Substitutions in a minibinder against peptide design 2L4HC2_24

The target was the synthetic peptide design 2L4HC2_24.

Target sequence: GSHMGTDTDELLRLAKEQAELLKEIKKLVEEIARLVKEIQEDPSDELLKTLAELVRKLKELVEDMERSMKEQLYIIKKQKS

Starting binder sequence: MSEEERSREERRRRLRELIEESLETQERALELAREISRIAGEAMESGEGSEELEEIERSIEEDKEEAEELIRELKRFL

This is the structural model for those sequences.
Amino acid sequence: GSHMGTDTDELLRLAKEQAELLKEIKKLVEEIARLVKEIQEDPSDELLKTLAELVRKLKELVEDMERSMKEQLYIIKKQKS
Amino acid sequence: MSEEERSREERRRRLRELIEESLETQERALELAREISRIAGEAMESGEGSEELEEIERSIEEDKEEAEELIRELKRFL
Repeated sequence: GSHMGTDTDELLRLAKEQAELLKEIKKLVEEIARLVKEIQEDPSDELLKTLAELVRKLKELVEDMERSMKEQLYIIKKQKS
Repeated sequence: MSEEERSREERRRRLRELIEESLETQERALELAREISRIAGEAMESGEGSEELEEIERSIEEDKEEAEELIRELKRFL
């Protein structure tokens, strides 16, 4: 294979990574919404701690997605110059 | 006010803070998803598209739309 195929494979890998991260983010948002509804019906410190953990995980996933996208943009801009 | 009423009020305040923090993070995720869609669209316009890339872009668009609806639902709890 050629060396140009290597960059194309990496761009596809990054796109897959971003799609998977967004899918995980969507599932986490669904879980957060269900937990918020549960807490409103019966507030407890334990459930609030769980919600805070989910929000922290959400932030980490979004940061990972941002990093993945920036890496992809770097490769694309390097290919065009 | 009683200690139990103060505690319940503090838990509700904490809940609201967590909802707001979650929404800010979700809005950031949507901004990123829009940028990812733009990048994929540019690749397809330049003739670099593939069937696998098209499936990936479709998956991203579907999840973005579903996340937008979930965000609207979550805002109702504010």

All structures and binding effects described here were predicted by a model, and experiments might show otherwise.

The first mutant combined R28K, E52R and E66M and was predicted to be strongly deleterious. In the starting design, binder R28 formed a salt bridge with target E66, while binder E52 and E66 paired with target K16 and K26, respectively. The mutant could not be placed reliably on the target, so its contacts were unknown. Putting a positive charge beside K16 while removing a partner of K26 may have spoiled the charge match, but no single substitution could be blamed.

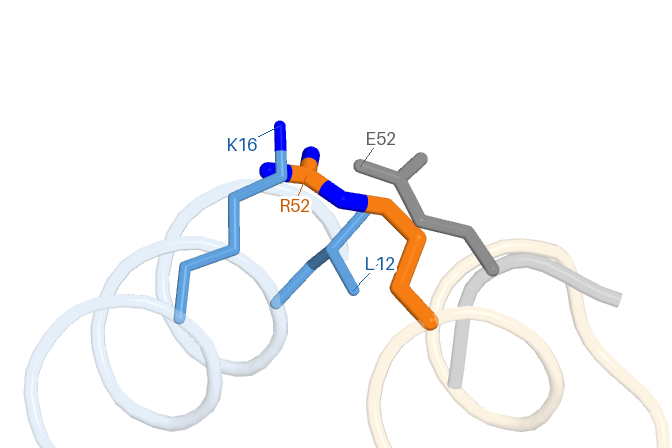
E52R near target L12 and K16, with the mutant overlaid on the earlier pose, the old side chain in gray, the new one in orange and target residues in blue. Dashes in these pictures mark polar contacts in a single prediction; the description keeps to bonds found in a majority of the models.

E35R, E52D and L53V together made the design less likely to bind, by the model. Binder position 35, on the first helix, lay against target M69 with either side chain. On the second helix, D52 still met target L12 but lost K16 and the salt bridge, and V53 grazed only L12 where leucine had also grazed target A15. The shorter reach of these two side chains was a possible cause.

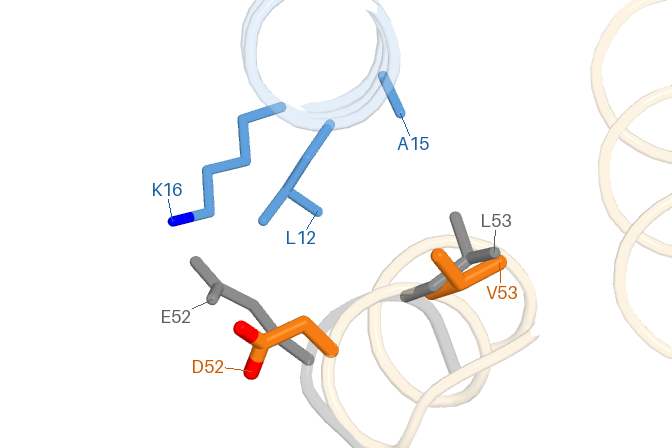
E52D and L53V beside target L12, A15 and K16.

On its own, I60L was predicted to be strongly deleterious. This second-helix position rested on target A19 and L22 before and after, and the only contact lost was the packing of binder E52 against target K16. That hardly explained so large an effect, although isoleucine, which branches closer to the backbone, may have fitted the space better.

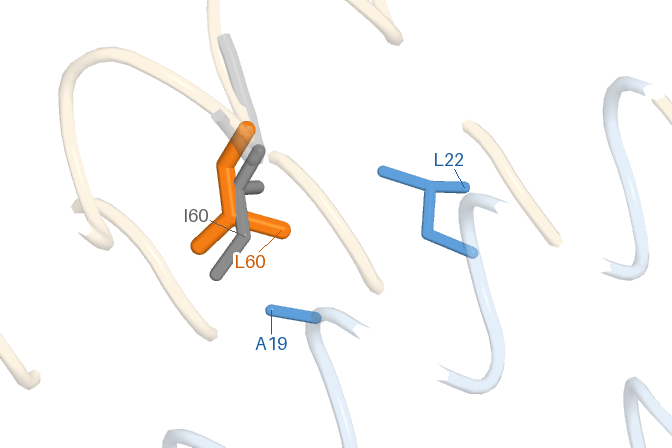
I60L with target A19 and L22.

R14W, on the first helix, was predicted to be neutral. Tryptophan leaned on target L48 as arginine had, so the large ring gained no new partner. At the binder's C-terminal end, F77 lost its backbone hydrogen bond to target Q40 at no evident net cost. The starting design remained the incumbent.

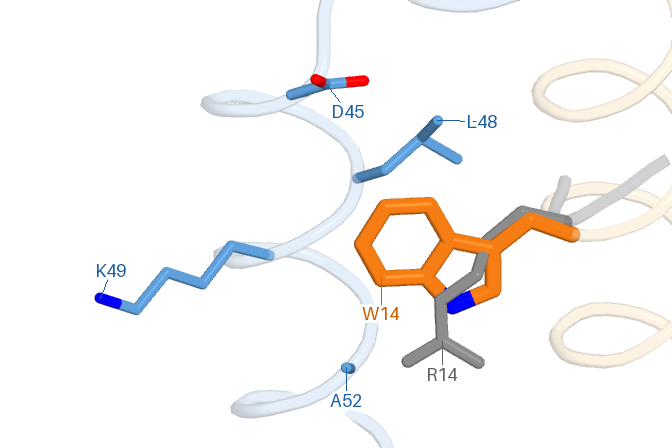
R14W among target D45, L48, K49 and A52.

With F77L, the design was about as likely to bind as before, by the model. Leucine preserved the contacts with target V36, K37 and Q40, including the backbone hydrogen bond to Q40. The end of the second helix thus seemed not to require an aromatic ring. The substitution was not kept.

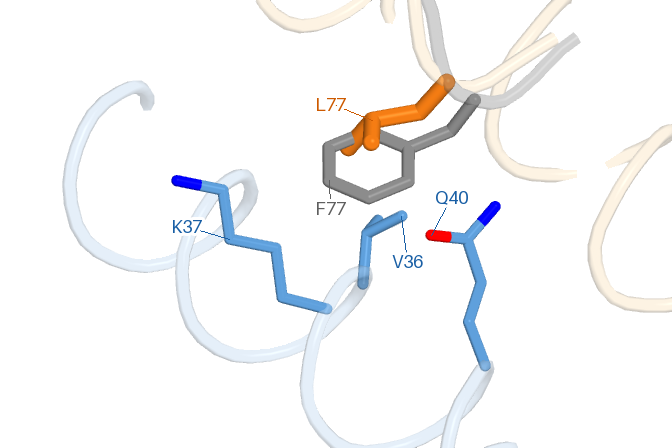
F77L against target V36, K37 and Q40.

The next mutant carried L18F, I60L and L70S, and the prediction was deleterious. Binder F18 covered target L51 and A52 as leucine had. However, L60 lost target A19 and only skimmed L22, and S70 scarcely reached target V29, where leucine had met both V29 and E30. Binder L15 also lost target L48, while binder R14 gained a salt bridge to target D45. Thinner packing along the second helix may have been responsible, though the combination fared less badly than I60L alone.

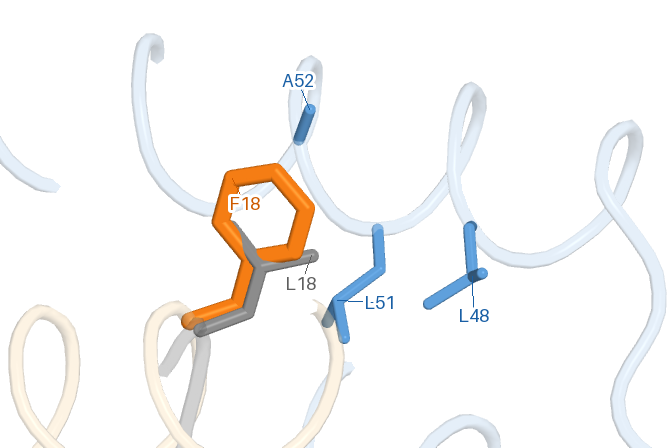
L18F near target L48, L51 and A52.

I39V came out neutral in the prediction and was set aside. Binder I39, late in the first helix, had lain against target Q72 and L73, whereas the smaller valine only brushed those residues and I76. Binder L32 also lost target M69. Close packing at position 39 apparently contributed little.

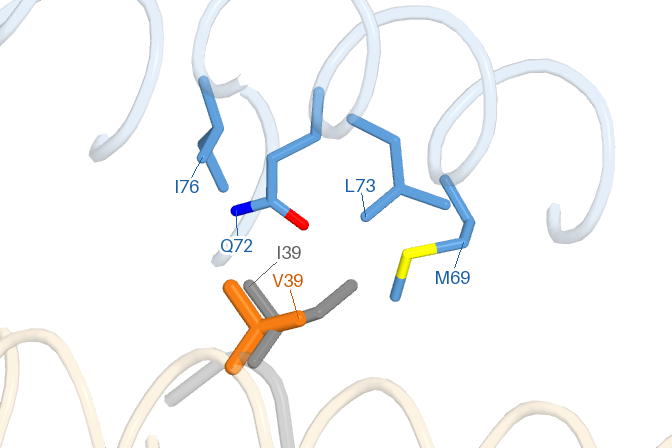
I39V with target M69, Q72, L73 and I76.

L70T was predicted to be beneficial, and this mutant became the incumbent. Leucine had touched target V29 and E30, and threonine kept only V29. Along the same helix, binder D63 gained contact with target K23 and binder L74 with target A33, while F77 lost its backbone hydrogen bond to target Q40. A compact, partly polar side chain may have suited the spot beside the acidic E30 and let its neighbors settle closer, while still offering V29 a methyl group that serine lacked.

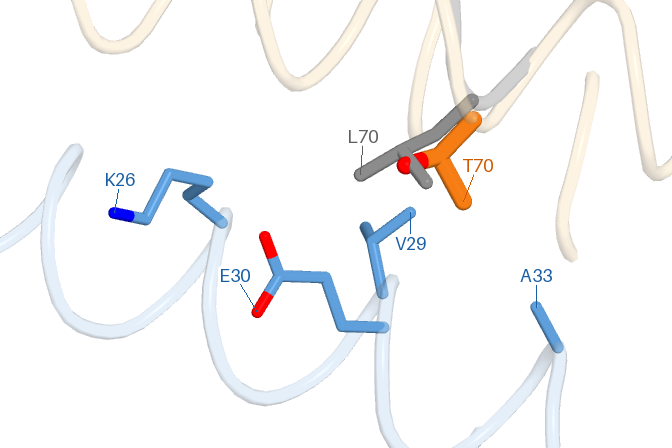
L70T beside target K26, V29, E30 and A33.

Added to the T70 design, F77Y was predicted to be neutral. Tyrosine sat against target V36, K37 and Q40 just as phenylalanine had, and its hydroxyl made no new hydrogen bond to the target. F77 stayed.

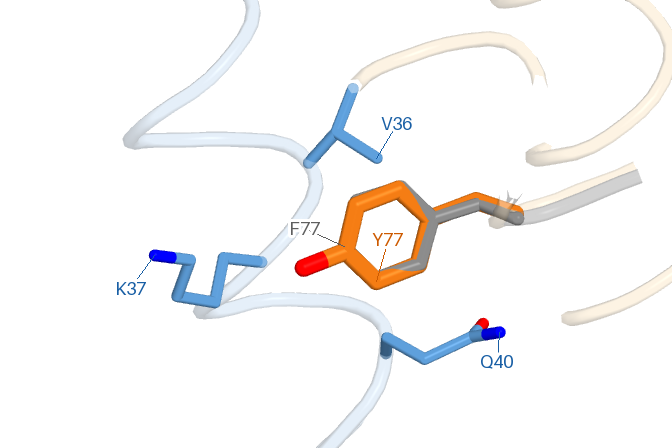
F77Y against target V36, K37 and Q40.

By the model, S22I left the likelihood of binding essentially unchanged. Serine, midway along the first helix, had only grazed target I32, V55 and L58, whereas isoleucine packed against I32 and V55. Binder R12 picked up target P43 and a hydrogen bond to the Q40 backbone, and binder I39 reached target M69, but binder Q26 lost target V29. The added contacts brought no clear advantage, and serine was retained.

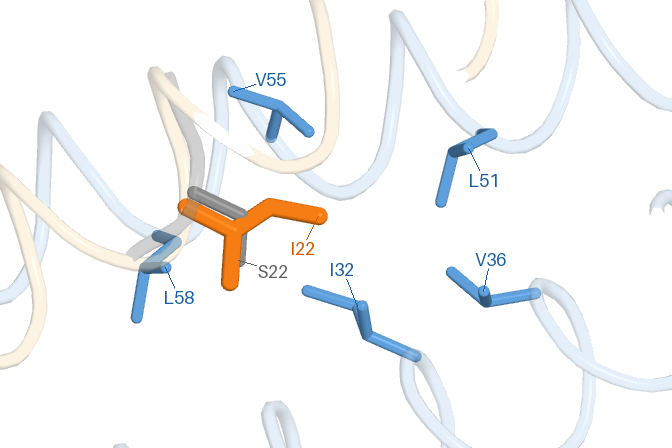
S22I among target I32, V36, L51, V55 and L58.

The combination of I39V, L53M and F77P was predicted to be deleterious. Binder M53 engaged target L12 and A15 more fully than leucine had, while V39 drew back from target L73. P77 gave up target V36, K37 and Q40, and nearby binder L74 lost target A33. Proline was the likeliest cause, since it removed a large side chain and tends to disrupt helices, and I39V had earlier been neutral. It was not tested alone, however.

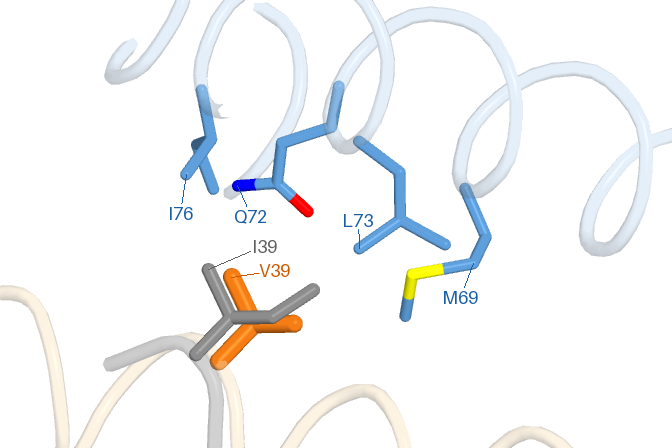
I39V near target M69, Q72, L73 and I76.

L74F made the design more likely to bind, by the model, and joined T70 in the incumbent. Leucine had contacted target A33 and V36. The ring instead lay on I32 and A33, and binder F77 now reached A33 too. The small target alanine may have left room for both rings to lie close to the helix. The gain came even though binder A29 lost target I25, binder I60 lost target L22, and binder E52 lost its salt bridge to target K16, which suggested that this bridge was dispensable.

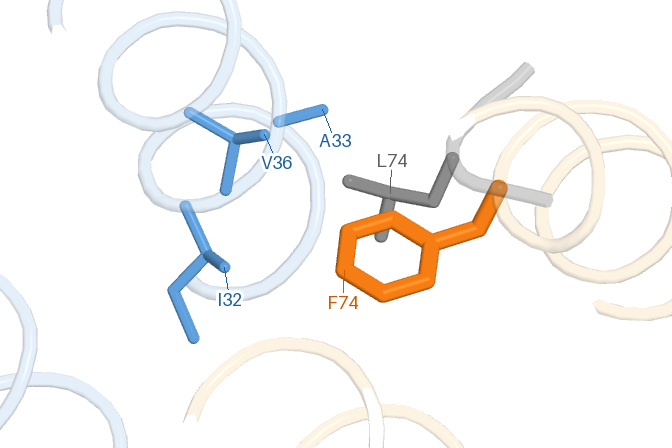
L74F with target I32, A33 and V36.

For R11H, I36Y and I60V together, the predicted effect was deleterious. Binder H11 kept target P43, S44 and L48, but made a hydrogen bond to D45 where the incumbent's arginine had a salt bridge. Y36 kept target Q18 and traded M65 and M69 for A15, while V60 stayed on target A19. Leaving the two methionines or losing the charge pair could have been costly. New salt bridges from binder R14 and E52 to target D45 and K16 did not compensate, nor did the return of binder A29 to target I25.

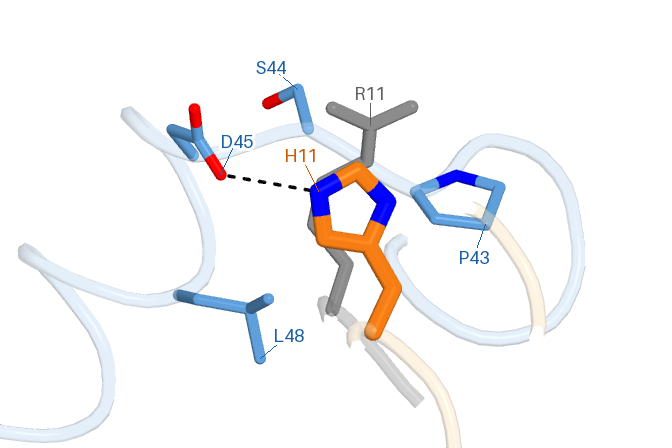
R11H beside target P43, S44, D45 and L48.

The single substitution L32T left the design less likely to bind, by the model. Threonine touched the same target residues as leucine, M65, E66 and M69, and binder E52 regained its salt bridge to target K16, so the contacts alone did not account for the result. A smaller, more polar side chain presumably buried less of the two methionines.

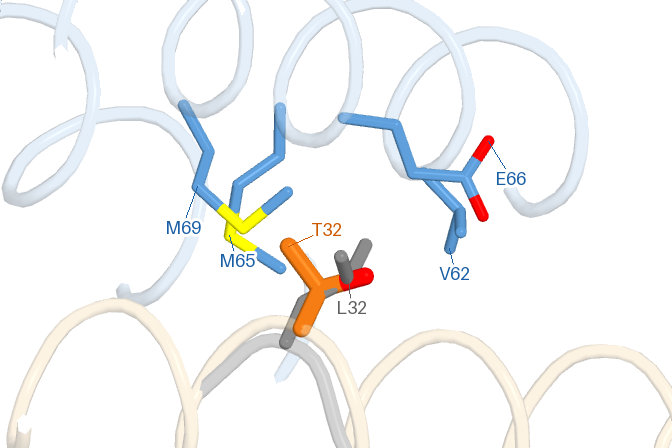
L32T against target V62, M65, E66 and M69.

A mutant with A29E, E52K and I56L was far less likely to bind, by the model. In the incumbent, binder A29 met target V62, E52 met target L12, and I56 met target A15 and K16. No dependable arrangement of the mutant complex emerged. A charge pushed against nonpolar V62, a lysine placed near K16 and altered branching at position 56 were all plausible causes that could not be separated.

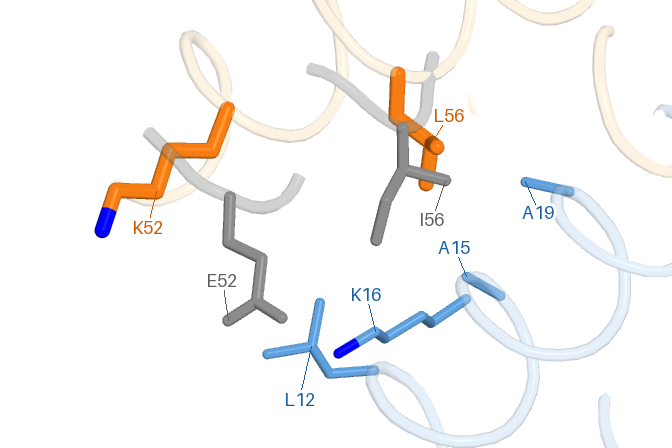
I56L and E52K near target L12, A15, K16 and A19, with the mutant overlaid on the earlier pose.

L15Y, L32A and K64M were jointly predicted to be strongly deleterious. Binder Y15 kept target I39 and L48, added L51, and hydrogen-bonded to Q40 instead of packing against it. A32 made only glancing contact with target M65, E66 and M69, and position 64 remained at the fringe of target L22. Binder F74 and F77 lost target I32 and A33, respectively, although binder E52, I60 and T70 gained contacts. Given the L32T result, uncovering the methionines probably contributed.

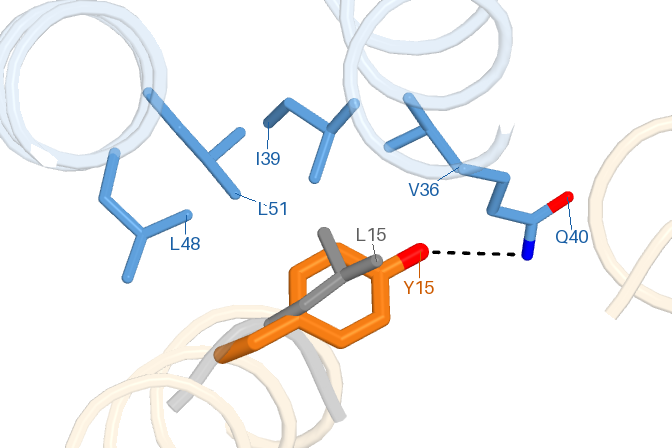
L15Y among target V36, I39, Q40, L48 and L51.

The model predicted T70F to be deleterious. The incumbent's threonine only skimmed target V29, whereas phenylalanine spread over V29, E30 and A33, and binder E52 again bridged to target K16. More contact therefore did not mean a better design. As with the original leucine, a bulky nonpolar group here may have sat poorly beside E30 or hindered the fit of neighboring residues.

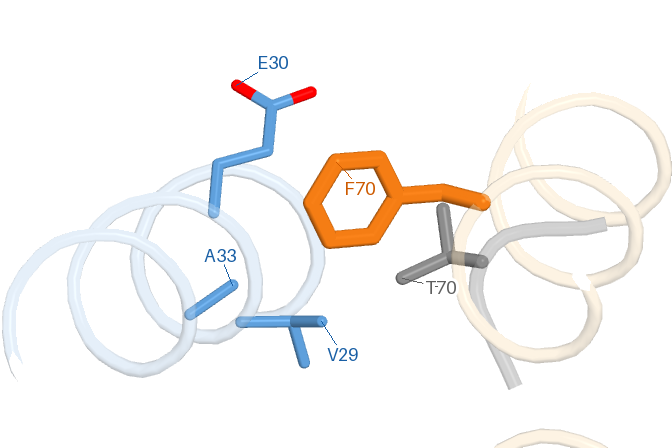
T70F with target V29, E30 and A33.

T25I, A43L and E73R together were predicted to be beneficial, and all three entered the incumbent. Binder I25 met target L58, K59 and V62 as threonine had, now with a wholly nonpolar side chain. L43 reached target L11 and I76 from a position that had made no lasting contact, while position 73 stayed clear of the target. Binder I39 gained target M69, and binder E21 lost both its packing and its salt bridge with target K59. Better hydrophobic coverage by the first helix was a reasonable explanation, though each substitution's share was unknown.

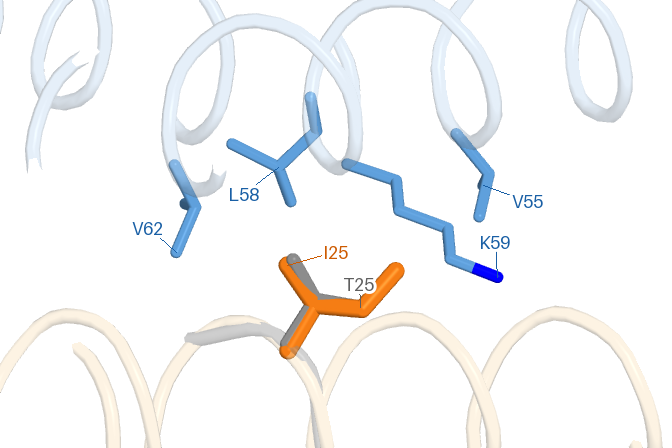
T25I beside target V55, L58, K59 and V62.

R11K was neutral by prediction and was not adopted. Lysine kept the contacts with target P43, S44 and L48 but lost the salt bridge to D45. The bridge therefore seemed to matter little, which made its loss a less convincing explanation for the earlier mutant containing R11H.

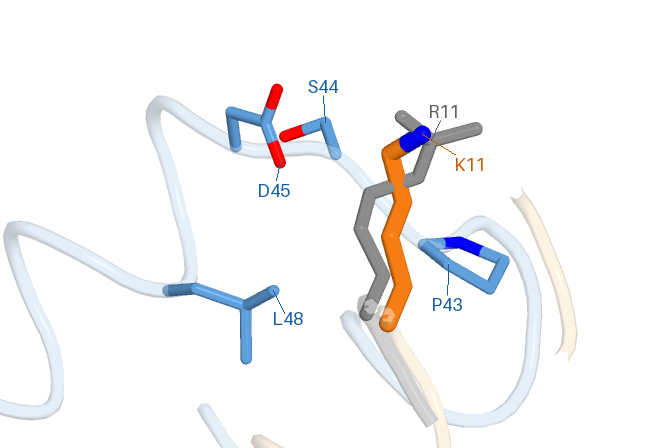
R11K near target P43, S44, D45 and L48.

The best design overall carried T25I, A43L, L70T, E73R and L74F. By the model, it was far more likely to bind than the starting design, and its interface was predicted with confidence.

Final binder sequence: MSEEERSREERRRRLRELIEESLEIQERALELAREISRIAGELMESGEGSEELEEIERSIEEDKEEAEETIRRFKRFL

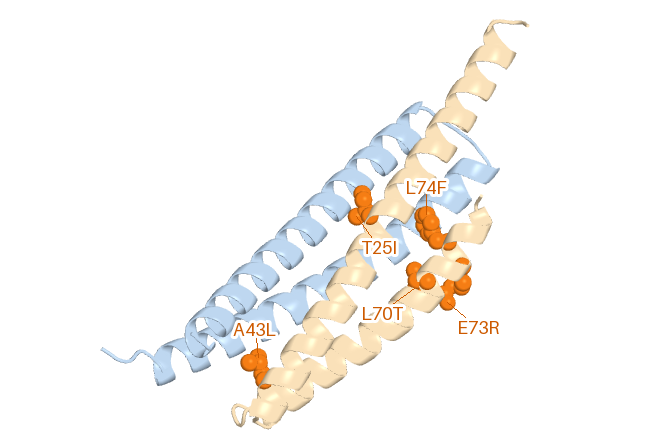
The whole final complex, with the target in pale blue, the binder in pale orange and the side chains that differ from the start as orange spheres.

The predictions favored a long nonpolar face on the binder's first helix. L15, L18 and I19 covered the target from V36 to A52, binder I25 lay on target L58, K59 and V62, binder L32 and I36 gathered around target M69, and L43 extended the face to target L11 and I76. Leucine at position 32 had the most direct support, whereas I25 and L43 were favored only as part of a group. On the second helix, the model preferred isoleucine to leucine at 60, threonine to leucine or phenylalanine at 70, and phenylalanine to leucine at 74. Position 77 accepted phenylalanine, leucine or tyrosine.

Complementary charges accompanied this packing, with binder R28 facing target E66, binder D63 facing target K23 and K26, and binder E66 also facing K26, though none was tested alone. The salt bridges from binder positions 11, 21 and 52 appeared expendable. The predictions argued against shrinking position 32, placing leucine at 60 or adding bulk at 70. Less certainly, because the evidence came from combined substitutions, they also disfavored a positive charge at 52, glutamate at 29, tyrosine at 36 and proline at 77.